Engineer: The target is a Roadblock/LAMTOR2 domain-containing protein from Eubacteriales: MIVSEEMKSVIKLITELDGYKCHGLVNYKKGVSALNEDSNPTDQSNFFPQQCTSIINTLFSSLKNLNGGTPNKLIVESSNMTMLIAIVNDTYFCGIGLEPNIDYQKASLALETLRKAIKLQY

The starting nanobody, numbered sequentially along its chain, is: QVKLEESGGGSVQAGGSLRLSCAASGHIEDPFIMGWFRQVPGKEREGVARILLDFDITWYADSVRDRFTISQDNAKNTVYLQMNSLKLEDTAIYYCTLFGTSSSSSGRAYRVWGQGTQVTVSS

A model of the two together, with the target as the first chain:
Amino acid sequence: MIVSEEMKSVIKLITELDGYKCHGLVNYKKGVSALNEDSNPTDQSNFFPQQCTSIINTLFSSLKNLNGGTPNKLIVESSNMTMLIAIVNDTYFCGIGLEPNIDYQKASLALETLRKAIKLQY
Amino acid sequence: QVKLEESGGGSVQAGGSLRLSCAASGHIEDPFIMGWFRQVPGKEREGVARILLDFDITWYADSVRDRFTISQDNAKNTVYLQMNSLKLEDTAIYYCTLFGTSSSSSGRAYRVWGQGTQVTVSS
């Protein structure tokens, strides 16, 4: 994936969030990080693309069986992290990993902004 | 249906200052980024400055960092570009741009361009 200047601006904001641990942009058709396809290998994203892709694909199947439409957002609060995931389209999702038990309102807004910036191109 | 109106361009001597304004009007849907690009004839448009409207967070191209400042009006939908210590290489057509999302159920993103305003820096 080619990363636009708009996406870079939002990713910088994300990496500066309180409690920031990681971020990712994932091609869940392939189960791989989209940020590393044409990017510099020093990119610090590490959002576990295969594991998150498996979760997302299960959500698509489950909602289809329930006539619940398609998944849009996922929030997972665990003992050691909070994960925020936004579905961009039928190919990509983006996400932020945070320390547990923090207010993630700003992170949710930043993730939504990243989703919007991705939609300008994809 | 969204219109961007730039103003404040013109001619100035090197070392001088100009302030560009861009007002958005019409039916504006969920704007999230506004900014400025510039184009020198025969070259591609390049990003100059952007502001993430909801966060009031700014980005600048390296060539203008510390000389240009982007800001927004709390009355909304207007951004400014304060250009200080202008150089000959800042001569270009400056375009305002706005990014928003459609009110459709898909929430598709859209981009609007202004008509551009000429900035000319002379020695």

Analyst: All structures and binding outcomes here are computer predictions rather than measurements.

Engineer: The first step is Y110L, in the binder's CDR3. What happens?

Analyst: Predicted binding is reduced. The tyrosine only grazes target L120, yet with leucine the binder cannot be placed reliably. So faint a contact does not explain the loss. The starting design stays as the template, the best design so far, on which each change is made.

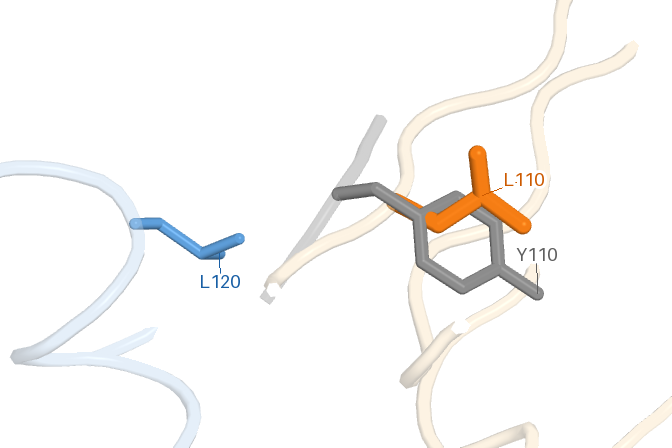
Y110L beside target L120, with the old side chain gray, the new one orange and the target blue. Each close-up shows one of several predicted models, with close polar atoms joined by dashes; a bond that most other predictions lack is treated as absent in the text.

Engineer: What about F32D+A109L, in CDR1 and CDR3?

Analyst: The pair is computed to be unfavorable. In the template, binder F32 rests against target K116 and A117, and binder A109 against target K119 and L120. The variant has no dependable pose. Losing an aromatic surface or crowding position 109 could each be responsible.

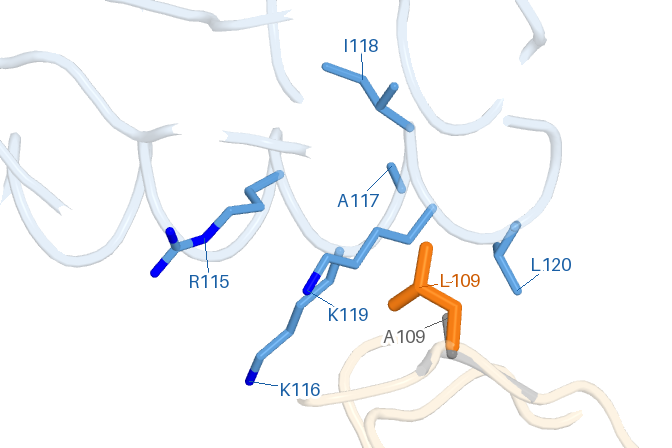
A109L laid onto the earlier pose, with target residues R115 through L120.

Engineer: And D30S, in CDR1?

Analyst: It reduces predicted binding. Binder D30 forms a salt bridge with target K116, which neutral serine cannot make. The variant's placement is uncertain, but the missing charge pair is a plausible cause.

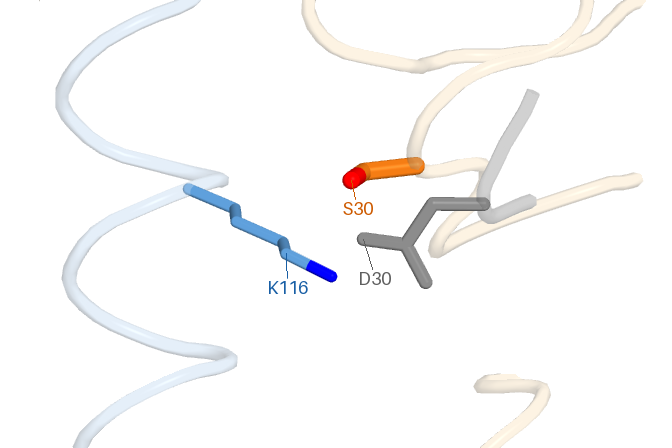
D30S beside target K116.

Engineer: How does R50N+A109S, in CDR2 and CDR3, fare?

Analyst: Predicted binding is improved, and this becomes the template. Binder position 50 trades packing and a salt bridge with target E5 for hydrogen bonds to the E5 backbone and to S9. Binder S109 keeps alanine's contacts with target K119 and L120 and adds a hydrogen bond to the K116 backbone. Elsewhere, CDR2 gains contacts with target K12 and T113 and loses those with K106 and A110. This step alone cannot apportion the credit.

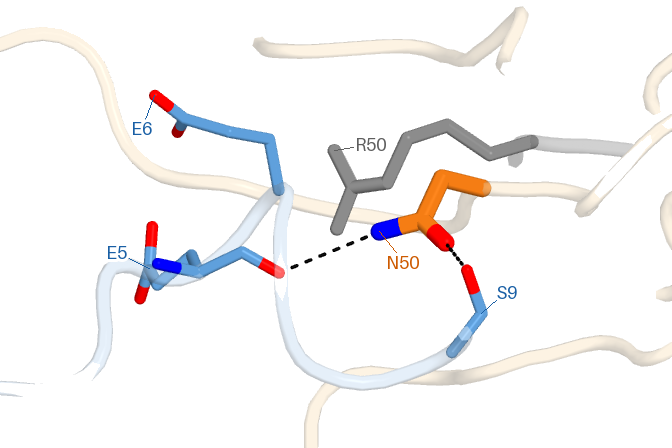
R50N with target E5, E6 and S9.

Engineer: What does I57K do in CDR2?

Analyst: It is computed to be favorable and is carried forward. Isoleucine lies against target K12 and L13, whereas lysine forms a salt bridge with E16, further along that helix. A long, positive side chain probably suits this position because it can reach the acid.

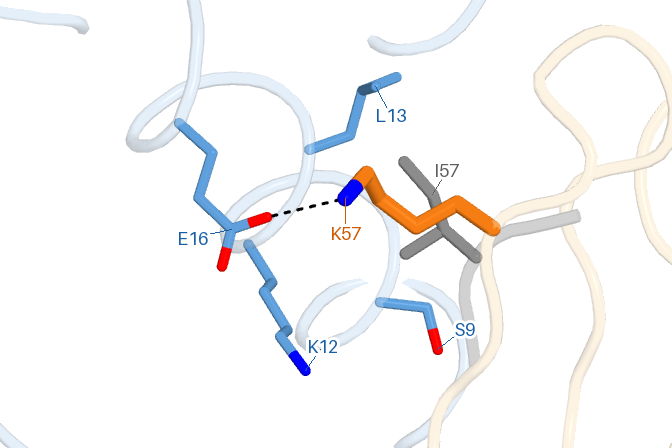
I57K with target S9, K12, L13 and E16.

Engineer: What comes of Y110G, in CDR3?

Analyst: Predicted binding is greatly reduced. Tyrosine's light touch on target L120 gives way to no lasting contact, and binder T101 and S109 lose their contacts with target K116. Since leucine also fares worse here, the tyrosine may support the loop's shape.

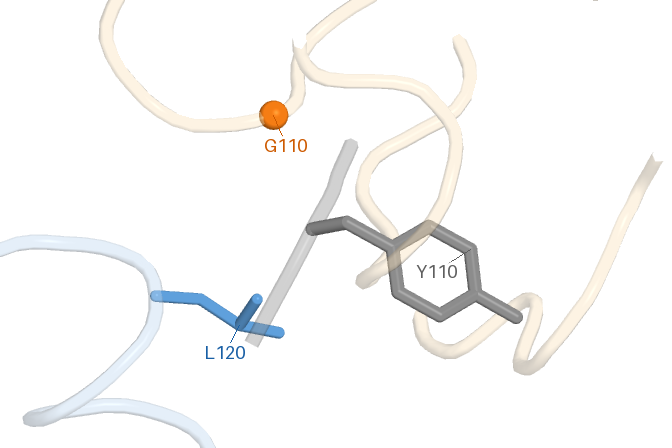
Y110G beside target L120.

Engineer: And S105Y+S109Y, both in CDR3?

Analyst: Together they are computed to be strongly unfavorable. Binder S105 just brushes target K119, and Y105 finds no stable partner. Binder Y109 lies against target K116, K119 and L120 but lacks serine's hydrogen bond, while binder T101 loses touch with K116. Bulk at 109 may be the trouble, though the changes are not separated.

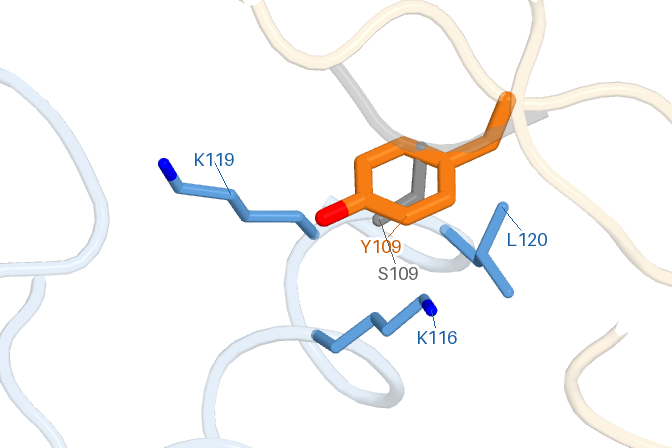
S109Y with target K116, K119 and L120.

Engineer: What about S109N by itself?

Analyst: Predicted binding is sharply reduced, and no trustworthy pose emerges. Asparagine can also donate hydrogen bonds, but its larger amide may not fit where serine meets the backbone of target K116. Polarity alone seems insufficient.

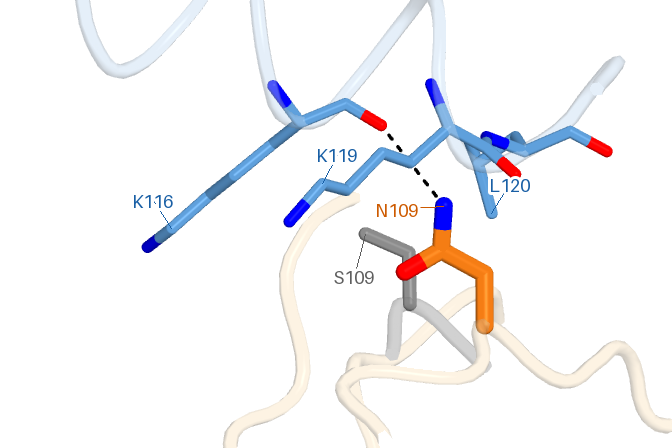
S109N with target K116, K119 and L120.

Engineer: How does K57L+T101S, in CDR2 and CDR3, turn out?

Analyst: This step is computed to be highly unfavorable. Binder L57 touches target L13 but gives up the salt bridge to E16, and binder L52 loses its own L13 contact. Binder S101 still meets target K116, as threonine does. The lost charge pair is the likelier cause, although T101S may contribute.

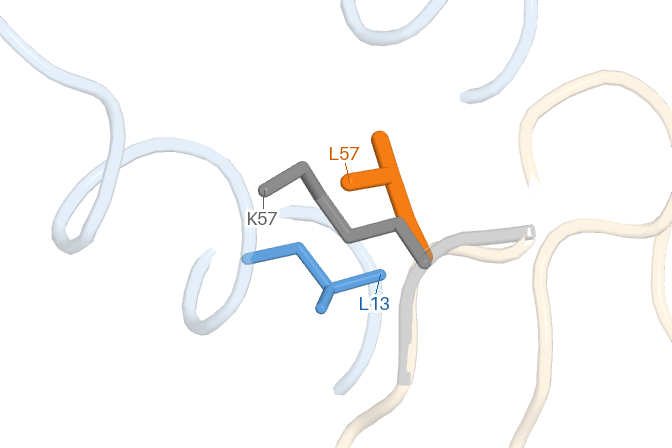
K57L beside target L13, with the old binder laid onto the new pose.

Engineer: What happens with S109A, which restores the starting residue?

Analyst: Predicted binding is reduced, so serine stays. Alanine still sits against target K119 and L120, but the hydrogen bond to the K116 backbone disappears. This isolates the hydroxyl and suggests that it contributes to the earlier gain from R50N+A109S.

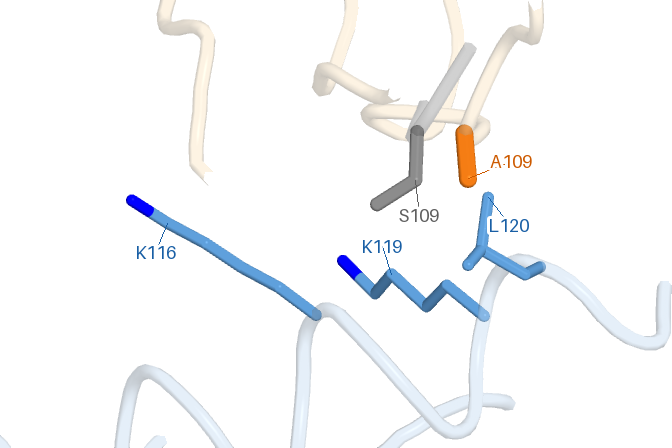
S109A with target K116, K119 and L120.

Engineer: And W59D, in CDR2?

Analyst: Predicted binding is greatly improved, giving a new template. Tryptophan leans on target E5 and S9, while aspartate hydrogen-bonds to S9 and forms a salt bridge with K12. Binder I33 and F37 also gain contact with target E6, and binder D54 with target L109. This polar stretch of helix appears better matched by a small, charged partner than by a broad ring.

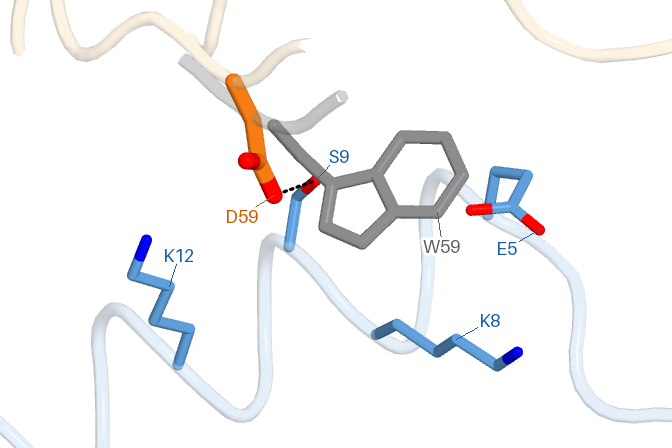
W59D with target E5, K8, S9 and K12.

Engineer: What is the result of F32V+F55Q, in CDR1 and CDR2?

Analyst: It is computed to be very unfavorable. In the template, binder F32 covers target K116 and A117, and binder F55 lies among target L13, K106, L109 and A110. The variant cannot be positioned with confidence. Smaller valine and polar glutamine probably cover these largely nonpolar surfaces less well, but neither can be blamed alone.

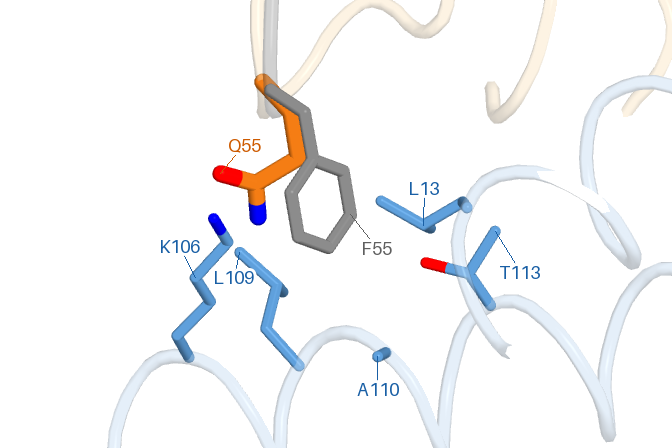
F55Q laid onto the earlier pose, with target L13, K106, L109, A110 and T113.

Engineer: How about L52Y, in CDR2?

Analyst: That change reduces predicted binding. Leucine touches target S9, V10 and L13, and tyrosine keeps only the latter two. Binder N50 also loses its hydrogen bond to S9. New contacts, including a salt bridge from binder D54 to target K116, apparently do not compensate.

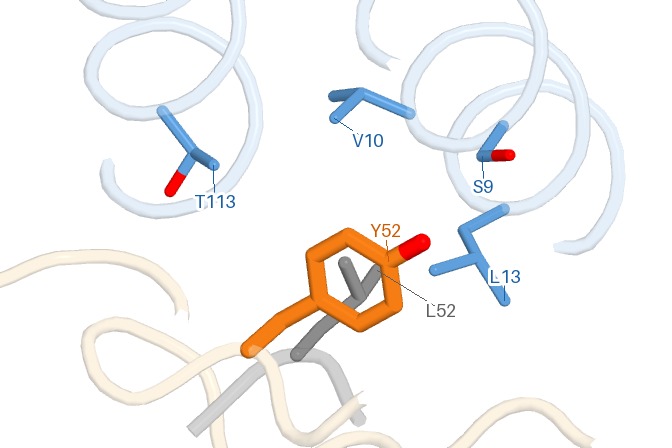
L52Y with target S9, V10, L13 and T113.

Engineer: And L52F at the same position?

Analyst: Here predicted binding is much reduced. Phenylalanine keeps leucine's partners and adds target T113, while binder I33 loses target E6. The contacts do not readily explain so large a drop, though a rigid ring may fit less well than branched leucine.

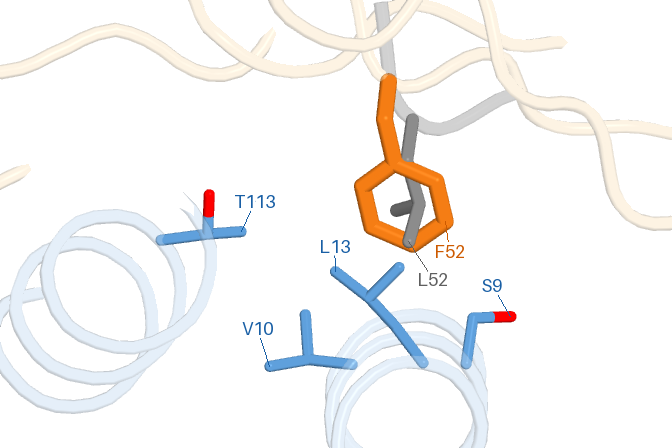
L52F with target S9, V10, L13 and T113.

Engineer: What does L52H+T101Q give?

Analyst: The combination is computed to be strongly unfavorable. Binder H52 retains leucine's contacts and adds a hydrogen bond to target S9, and binder Q101 still meets target K116. Binder I33 again loses target E6. The result fits a dislike of rings at 52, but the effect of T101Q is not separated.

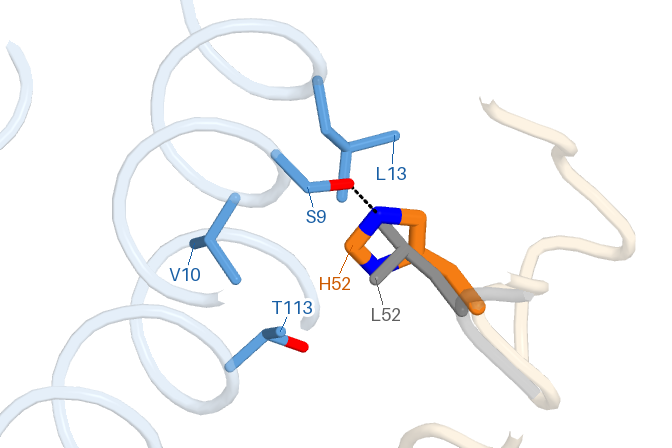
L52H with target S9, V10, L13 and T113.

Engineer: What about S109W, in CDR3?

Analyst: Predicted binding is greatly reduced. Tryptophan lies against target K116, K119 and L120 without serine's hydrogen bond. Some contacts appear elsewhere, but binder T101 loses target K116, and binder L52 loses target S9. The large ring plausibly shifts how the binder sits.

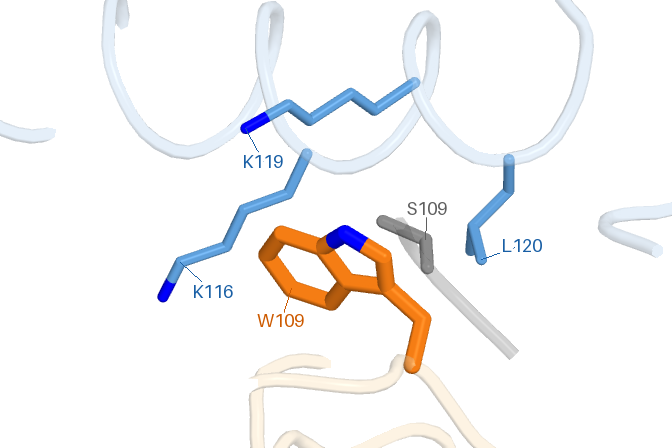
S109W with target K116, K119 and L120.

Engineer: And N50R, restoring the starting residue in CDR2?

Analyst: Predicted binding is improved, and the change is kept. Arginine preserves asparagine's hydrogen bond to target S9 and adds packing against E5 and S9, without its original salt bridge. Binder D59 also settles against S9, while binder F37 loses target E6. The longer side chain seems to cover this helix better. R50N may therefore contribute nothing to the earlier gain, although its neighbors differ in that template.

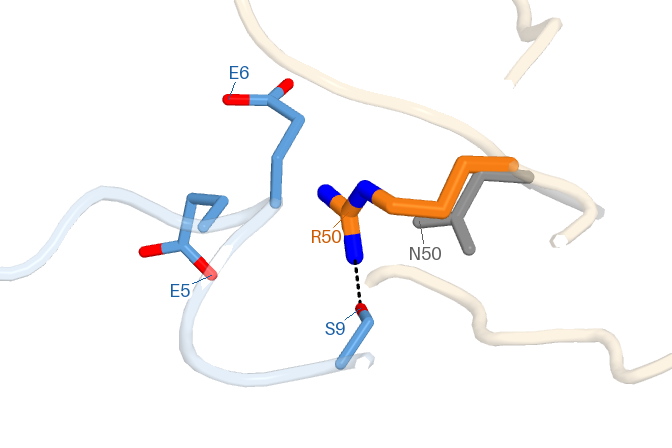
N50R with target E5, E6 and S9.

Engineer: Which design is best overall?

Analyst: The one carrying I57K+W59D+A109S, whose predicted binding is greatly improved over the start and whose interface is modelled with confidence: QVKLEESGGGSVQAGGSLRLSCAASGHIEDPFIMGWFRQVPGKEREGVARILLDFDKTDYADSVRDRFTISQDNAKNTVYLQMNSLKLEDTAIYYCTLFGTSSSSSGRSYRVWGQGTQVTVSS

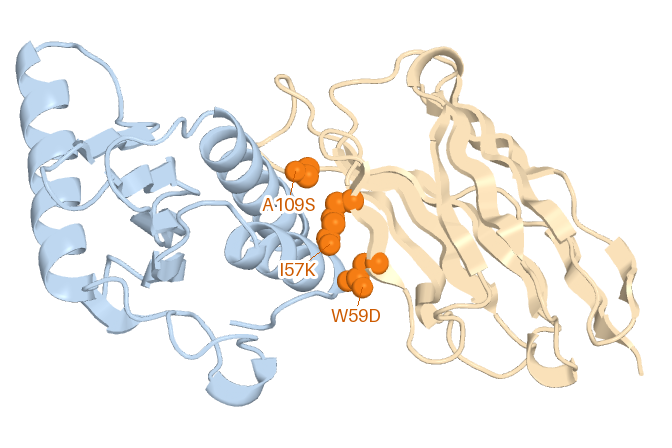
The final complex, with the target pale blue, the binder pale orange and side chains differing from the start as orange spheres.

Engineer: What does this target want from a binder?

Analyst: The predictions favor polar partners along the target helix from E5 to E16. Binder R50 and D59 both hydrogen-bond to target S9, binder K57 pairs with target E16, and binder R111 pairs with target E6. The salt bridge from binder D59 to target K12 is not among the final contacts, so it may be dispensable.

Beside these, they favor hydrophobic packing: leucine at binder 52 against target V10 and L13, and probably phenylalanines at 32 and 55, though those are changed only in combinations. Around target K116, they favor an acid at binder 30 and a small hydroxyl at binder 109 that reaches the backbone, with tyrosine retained at 110.

They argue against rings at binder 52, anything larger than serine at 109, leucine or glycine at 110, and removing the charge at 30 or 57. Extra contacts from a bigger side chain do not by themselves mean better predicted binding.